# Side-chain swaps in a minibinder against a MOR1-like protein

The starting design is a 67-residue minibinder, two helices joined by a loop, and it has no reliably predicted position on its target, a MOR1-like protein from rosid plants. The structures here are computed rather than measured, and every effect on binding is likewise a prediction.

Target sequence: METEKLSEKPEDIEPAEMSLEEIESRLGSLIQEDVISQLKSAVWKERLEAISSLKQQVEGLQDLDRSVEILIYLLCTLPGWNEKNVQVQQQVIEVITYLASSATKFPKKCVVLCLLGKYKFYSHFPITCF

Starting binder: EEEEEEELLKKLEKTLQTLEVLEKILIEDEEEEVTRELQEILAILKRIKIEFIKKLIKILKKLKKKK

The two are predicted to dock like this:
């Protein structure tokens, strides 16, 4: 029988690294593949359109709690903290806020992903998705 | 130029709102003991909030000088 303390192992709080390929695999049909391709674009307007489309698809989900983790992994990877365009950054922030506010159980590892992303081993660098 | 500062202000305000939501998630845990890792994450979050507030203040000072 699992207890609450057993489910709060360090791995439940510390997010494991996940490759973009694994993220895309776990997304399956949740998000249209052309949205993923647009997130990779060098053109910021295409990335903005992708995030806006993603937001609309996410707002339509019935069982948000099942999708929150993989969506946060996606956003922290693409566009992630390499994104320089302020408008794209704002839309990413809006999706994150929607997920955090709307999910019944927003995992603590997702909070860590949003704050530290893939920089956990570089904690001396103050780098976040924000 | 002025448009860029207004967009940055909007981003900073939204970021602070998001940080408040994330902080509430970490704190709403009803457990009797907060783990050391959660305490470290809360400290990082508070440090990030301070940096964004400092940036916000700088932008607001620039906007007041332009008036």
């Amino acid at each position: 029988m699992e207890t609450e303390k057993l489910s709060e192992k360090p791995e439940d709080i510390e997010p494991a690294e996940m490759s973009l390929e694994e993220i895309e695999s776990r997304l399956g049909s949740l998000i249209q593949e052309d949205v993923i391709s647009q997130l990779k674009s060098a053109v910021w307007k295409e990335r903005l359109e992708a995030i806006s489309s993603l937001k609309q698809q996410v707002e339509g989900l019935q069982d948000l709690d099942r999708s929150v983790e993989i969506l946060i992994y996606l956003l922290c990877t693409l566009p992630g903290w390499n994104e320089k365009n302020v408008q794209v950054q704002q839309q990413v922030i809006e999706v994150i806020t929607y997920l955090a506010s709307s999910a019944t159980k927003f995992p603590k590892k997702c909070v860590v992903l949003c704050l530290l992303g893939k920089y956990k081993f570089y904690s001396h660098f103050p780098i976040t998705c924000f | 130029e002025e448009e860029e500062e207004e967009e940055l202000l909007k981003k900073l305000e939204k970021t602070l709102q998001t940080l408040e939501v994330l902080e509430k998630i970490l704190i709403e845990d009803e457990e009797e003991e907060v783990t050391r890792e959660l305490q470290e994450i809360l400290a990082i979050l508070k440090r990030i909030k301070i940096e964004f507030i400092k940036k916000l203040i700088k932008i607001l000072k620039k906007l007041k000088k332009k008036k």

Each mutant is made from, and compared with, the best design so far, called the reference. Swaps are always in the binder.

## Ile41→Glu

Swapping Ile41 in helix 2 for glutamate is computed to be unfavorable. Neither design docks convincingly, so contacts cannot explain the difference. The start remains the reference.

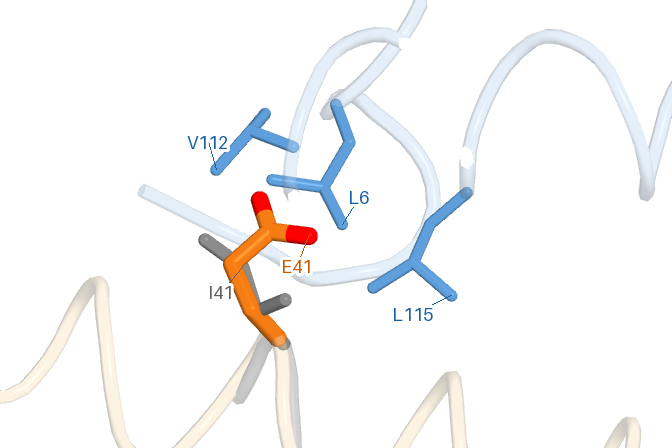
Ile41→Glu near target Leu6, Val112 and Leu115, with the old binder laid onto the new pose (old side chain gray, new orange, target residues blue). Each close-up shows one of several predicted models, with close polar atoms joined by dashes; a bond that most other predictions lack is treated as absent in the text.

## Glu7→Ser and Leu22→Phe

With Glu7→Ser and Leu22→Phe, both in helix 1, predicted affinity increases greatly. The binder now has a defined pose. Phe22 nestles among target Ile96, Ala100, Phe106, Val111, Cys114 and Leu115, whereas Ser7 only grazes target Val86, Gln87 and Gln90. An aromatic ring plausibly makes a good anchor in this nonpolar patch, although the swaps are not tested separately. This mutant becomes the reference.

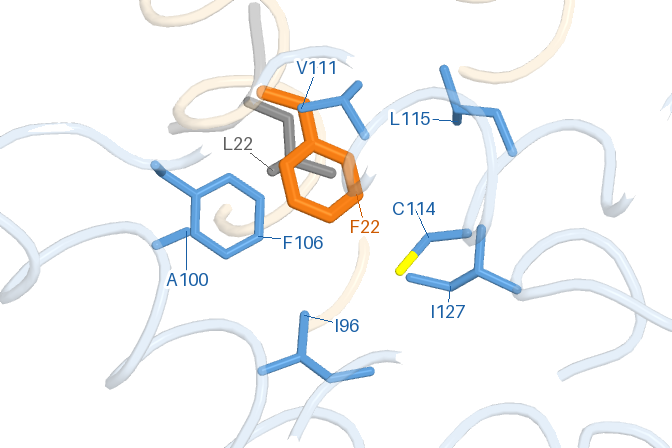
Leu22→Phe among target Ile96, Ala100, Phe106, Val111, Cys114 and Leu115.

## Glu37→Arg

The Glu37→Arg mutant scores below the reference. In helix 2, Glu37 lies against target Ile13 and near the like charge of target Glu14. Reversing the charge might seem helpful, but Arg37 finds no lasting partner and the binder shifts. Helix 1 picks up target Phe121 and Phe125, while binder Leu26, Ile41 and Ile44 lose target Lys108, Val112 and Leu116, respectively. The exchange appears to be a poor one.

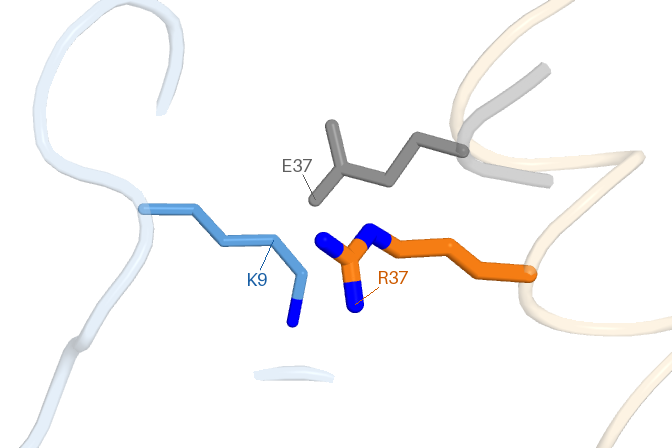
Glu37→Arg near target Lys9, with the old binder laid onto the new pose.

## Ile25→Thr and Phe52→Gly

Together, Ile25→Thr and Phe52→Gly are computed to be strongly unfavorable. In the reference, Ile25 in helix 1 touches target Ala100, Phe106 and Val111, and Phe52 in helix 2 rests on target Thr128. The mutant no longer docks reliably. Both swaps remove nonpolar surface and glycine tends to weaken helices, so either could be responsible.

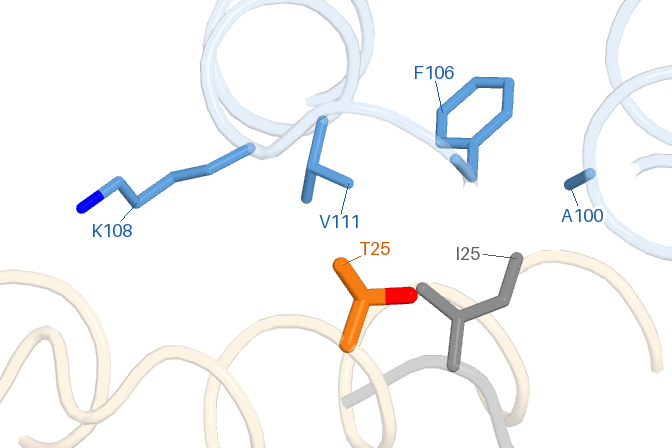
Ile25→Thr beside target Ala100, Phe106, Lys108 and Val111.

## Ile44→Met

Predicted affinity decreases with Ile44→Met in helix 2. Isoleucine contacts target Leu116, and methionine reaches target Leu115 as well. The wider reach brings no benefit, perhaps because a flexible side chain costs more to hold in place.

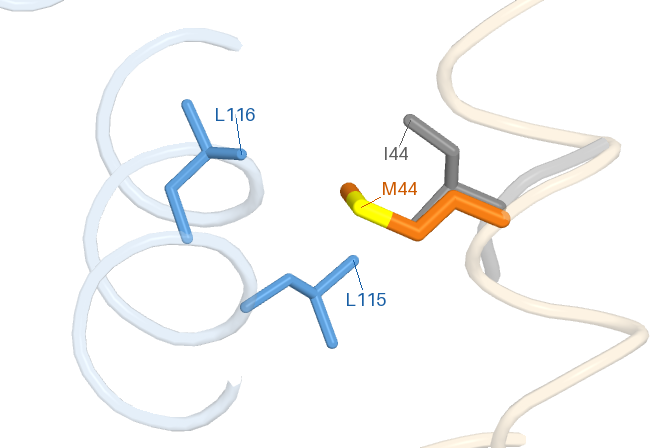
Ile44→Met beside target Leu115 and Leu116.

## Glu30→Asp and Lys55→Ser

Combining Glu30→Asp with Lys55→Ser gives a mutant that scores below the reference. Glu30, in the loop, forms a salt bridge with target Lys108, which the shorter aspartate does not maintain. In helix 2, Lys55 brushes target Thr128 and Phe130, and Ser55 brushes target Ile127 instead. The lost bridge is the likelier cause, though it is not isolated.

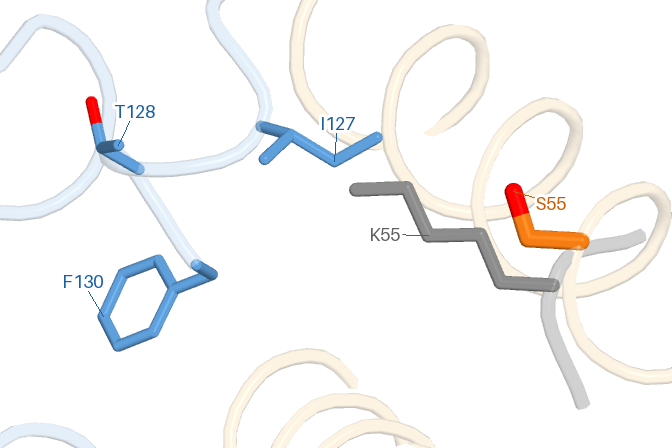
Lys55→Ser near target Ile127, Thr128 and Phe130.

## Phe52→Arg

For Phe52→Arg alone, predicted affinity decreases sharply. The ring's contact with target Thr128 disappears, along with any dependable pose. Since the glycine-containing mutant also loses its pose, an uncharged, bulky group here may be needed to seat helix 2.

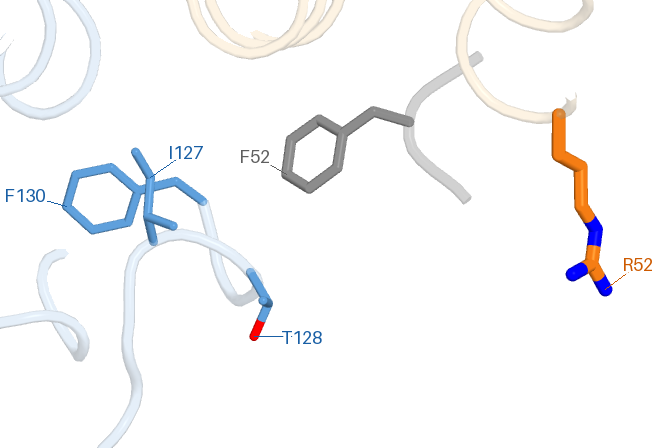
Phe52→Arg near target Ile127, Thr128 and Phe130, with the mutant laid onto the earlier design's pose.

## Leu19→Val and Leu38→Tyr

The mutant carrying Leu19→Val and Leu38→Tyr scores far below the reference. Leu19 in helix 1 skims target Leu115, a contact valine gives up. Leu38 in helix 2 skims target Ile13, whereas tyrosine presses against target Asp12, Ile13 and Lys108. Meanwhile binder Phe22 loses target Leu115, binder Ile44 loses target Leu116, and binder Lys11 trades target Ile93 for Phe130. Either swap may disturb how the helices sit.

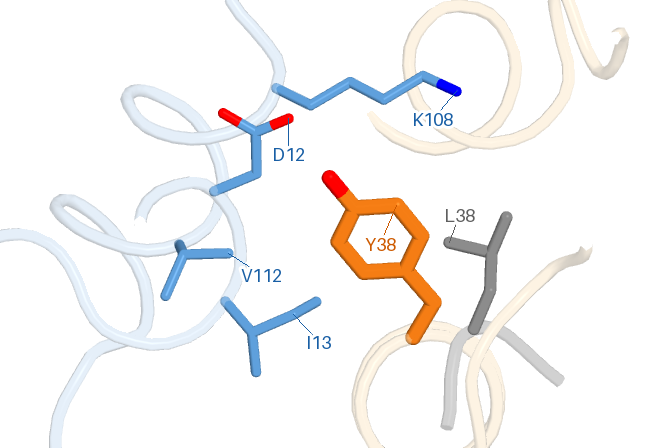
Leu38→Tyr beside target Asp12, Ile13, Lys108 and Val112.

## Glu20→Gln

Glu20→Gln in helix 1 leaves predicted affinity essentially unchanged. Neither side chain engages the target steadily, and a new contact between binder Lys11 and target Phe130 makes no evident difference. The reference keeps Glu20.

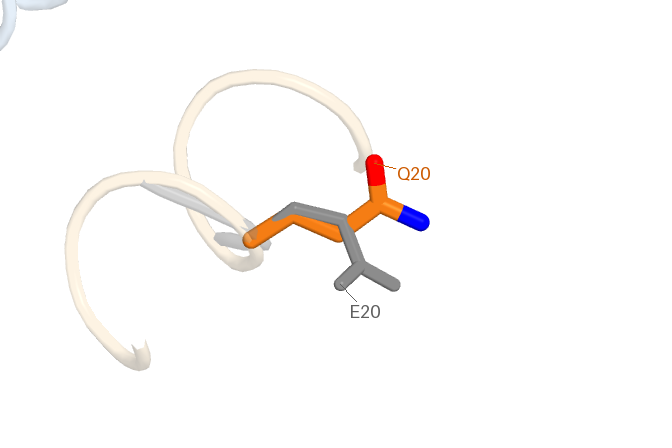
Glu20→Gln, with no target residue close enough to be drawn.

## Thr18→Leu and Phe52→Tyr

The pair Thr18→Leu and Phe52→Tyr is computed to be favorable. In helix 1, Thr18 hydrogen-bonds to target Thr97; leucine exchanges that bond for packing against target Ile93, Ile96 and Thr97, a largely nonpolar surface. Tyr52 keeps the ring on target Thr128 and adds a hydrogen bond to the backbone of target Ile127. These gains seem to outweigh the contacts that binder Lys11, Lys14 and Phe22 lose with target Ile93, Glu94 and Ala100, respectively. Both swaps enter the reference.

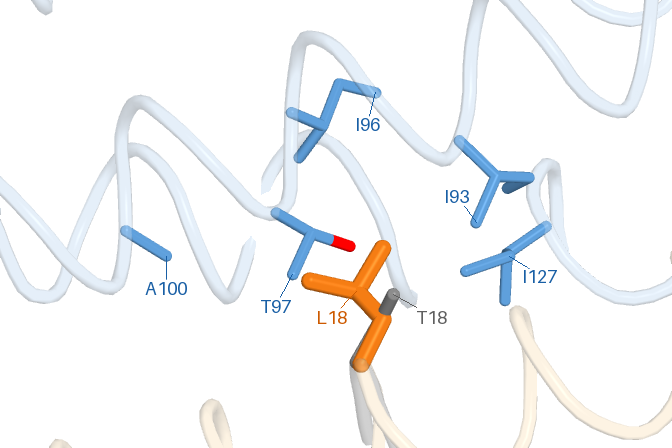
Thr18→Leu among target Ile93, Ile96, Thr97, Ala100 and Ile127.

## Leu8→Phe and Val21→Phe

Introducing Leu8→Phe and Val21→Phe into helix 1 decreases predicted affinity. Position 8 stays marginal, grazing target Gln90 instead of Val86, and Phe21 lies on target Ala100 just as valine does. The pose moves: binder Leu18 and Phe22 gain target Phe130, but binder Lys11 loses target Val86 and its hydrogen bond to target Gln89. The added bulk may displace the helix.

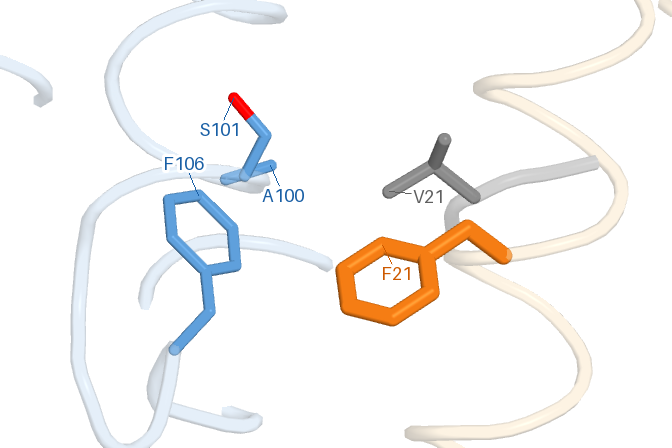
Val21→Phe beside target Ala100, Ser101 and Phe106.

## Glu1→Ser

The Glu1→Ser mutant scores above the reference and replaces it. Neither residue at the binder's N-terminus makes a stable contact with the target, so the contacts leave this gain unexplained.

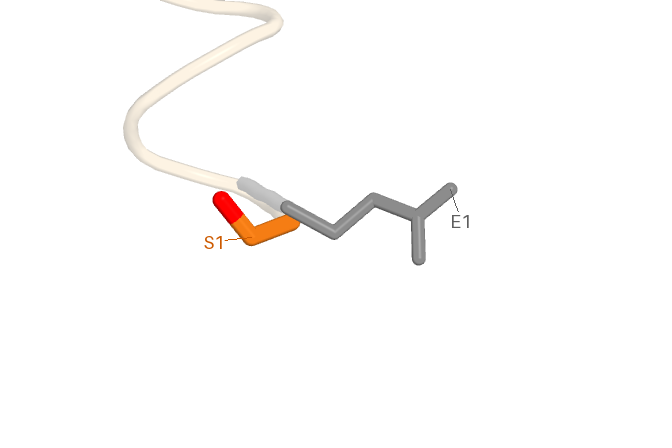
Glu1→Ser, with no target residue within drawing range.

## Ile41→Phe

Ile41→Phe is computed to be highly unfavorable. Isoleucine sits on target Val112, and the larger ring also reaches target Ile13 and Leu116. Elsewhere, binder Thr15 and Tyr52 gain packing against target Phe130, but both lose their interactions with target Ile127, and binder Ile48 leaves target Thr128. The ring probably takes up too much room, unseating contacts farther along the interface.

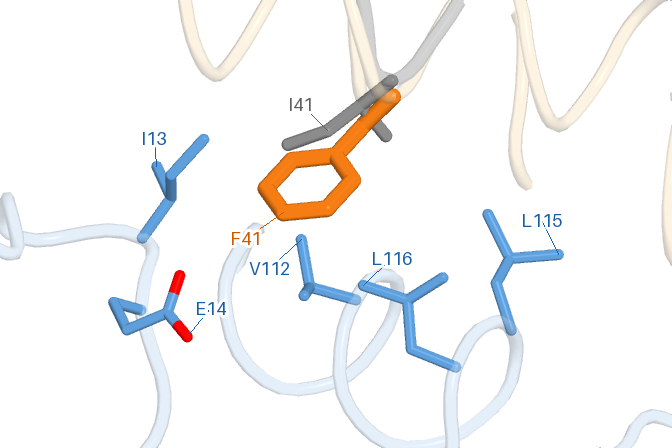
Ile41→Phe among target Ile13, Glu14, Val112, Leu115 and Leu116.

## Ile41→Glu in the current reference

Made in this background, Ile41→Glu decreases predicted affinity. Glutamate still touches target Val112, but binder Glu37 moves away from target Ile13 and Glu14. A carboxylate is presumably a poor partner for the nonpolar valine, even where contact persists.

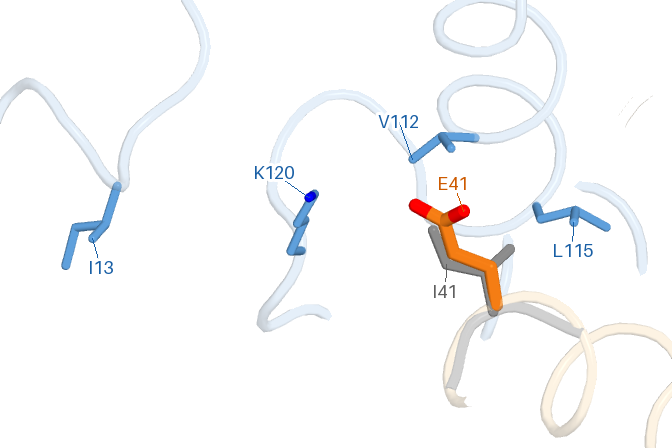
Ile41→Glu near target Ile13, Val112, Leu115 and Lys120.

## Arg36→Lys and Ile41→Glu

Pairing Arg36→Lys with Ile41→Glu also scores below the reference. Position 36 in helix 2 has no regular target partner with either side chain. Glu41 stays on target Val112, binder Glu37 again leaves target Ile13, and the salt bridge to target Lys108 passes from binder Glu30 to Glu32. Ile41→Glu is unfavorable by itself and could account for the result.

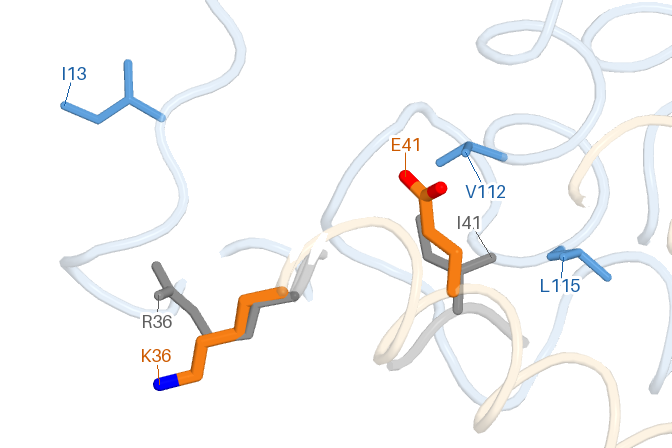
Ile41→Glu in the mutant also carrying Arg36→Lys, near target Ile13, Val112 and Leu115.

## Lys11→Arg and Leu45→Ala

Lys11→Arg with Leu45→Ala is computed to be unfavorable. In helix 1, Lys11 lies along target Val86, Gln89 and Gln90 and hydrogen-bonds to Gln89; arginine keeps only Val86 and Gln90. In helix 2, Leu45 packs against target Leu115, which the small alanine scarcely reaches. Binder Lys10 and Leu26 also lose packing against target Gln90 and Lys108, respectively. Both swaps remove interactions, and their shares cannot be separated.

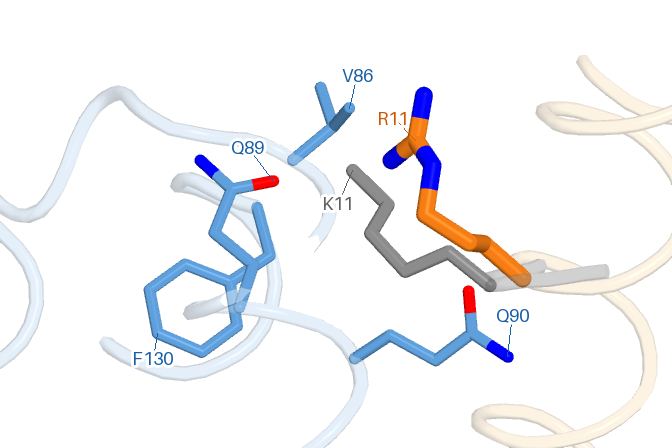
Lys11→Arg beside target Val86, Gln89, Gln90 and Phe130.

## Tyr52→Phe

Reverting with Tyr52→Phe is computed to be about neutral. Tyrosine hydrogen-bonds to the backbone of target Ile127 and Phe130, while phenylalanine simply rests on target Thr128. The hydroxyl therefore seems dispensable, which suggests that Leu18 supplied the earlier paired gain. The reference retains Tyr52.

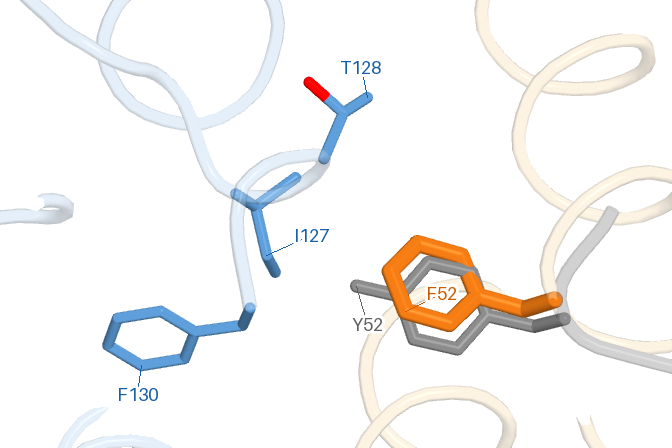
Tyr52→Phe near target Ile127, Thr128 and Phe130.

## The final design

The best design carries Glu1→Ser, Glu7→Ser, Thr18→Leu, Leu22→Phe and Phe52→Tyr. It scores far above the start and has a confidently modelled interface.

Final binder: SEEEEESLLKKLEKTLQLLEVFEKILIEDEEEEVTRELQEILAILKRIKIEYIKKLIKILKKLKKKK

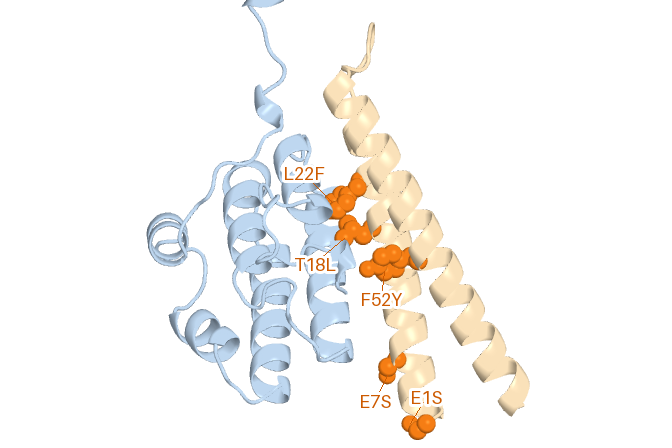
The final complex, with the target pale blue, the binder pale orange and side chains that differ from the start as orange spheres.

## What this target wants from a binder

The predictions favor a nonpolar face on helix 1. Binder Phe22 and Ile25 cover the patch around target Phe106 and Val111, and Leu18 meets target Ile93 and Ile96. On helix 2, they favor medium-sized aliphatic residues, with Ile41, Ile44 and Leu45 against target Val112, Leu116 and Leu115. Position 52 takes an aromatic ring, phenylalanine or tyrosine, near target Thr128.

Polar contacts border this core: binder Lys11 bonds to target Gln89, and loop residues Asp29 and Glu30 pair with target Lys105 and Lys108. The evidence for keeping Lys11, Ile25, Glu30 and Leu45 comes from paired swaps, and Asp29 is untested. Serine at position 1 is favored for reasons that remain unclear.

The predictions disfavor glutamate or phenylalanine at binder position 41, arginine at 37 or 52, and methionine at 44. A larger side chain that touches more of this target is not necessarily an improvement, especially when established contacts are lost elsewhere.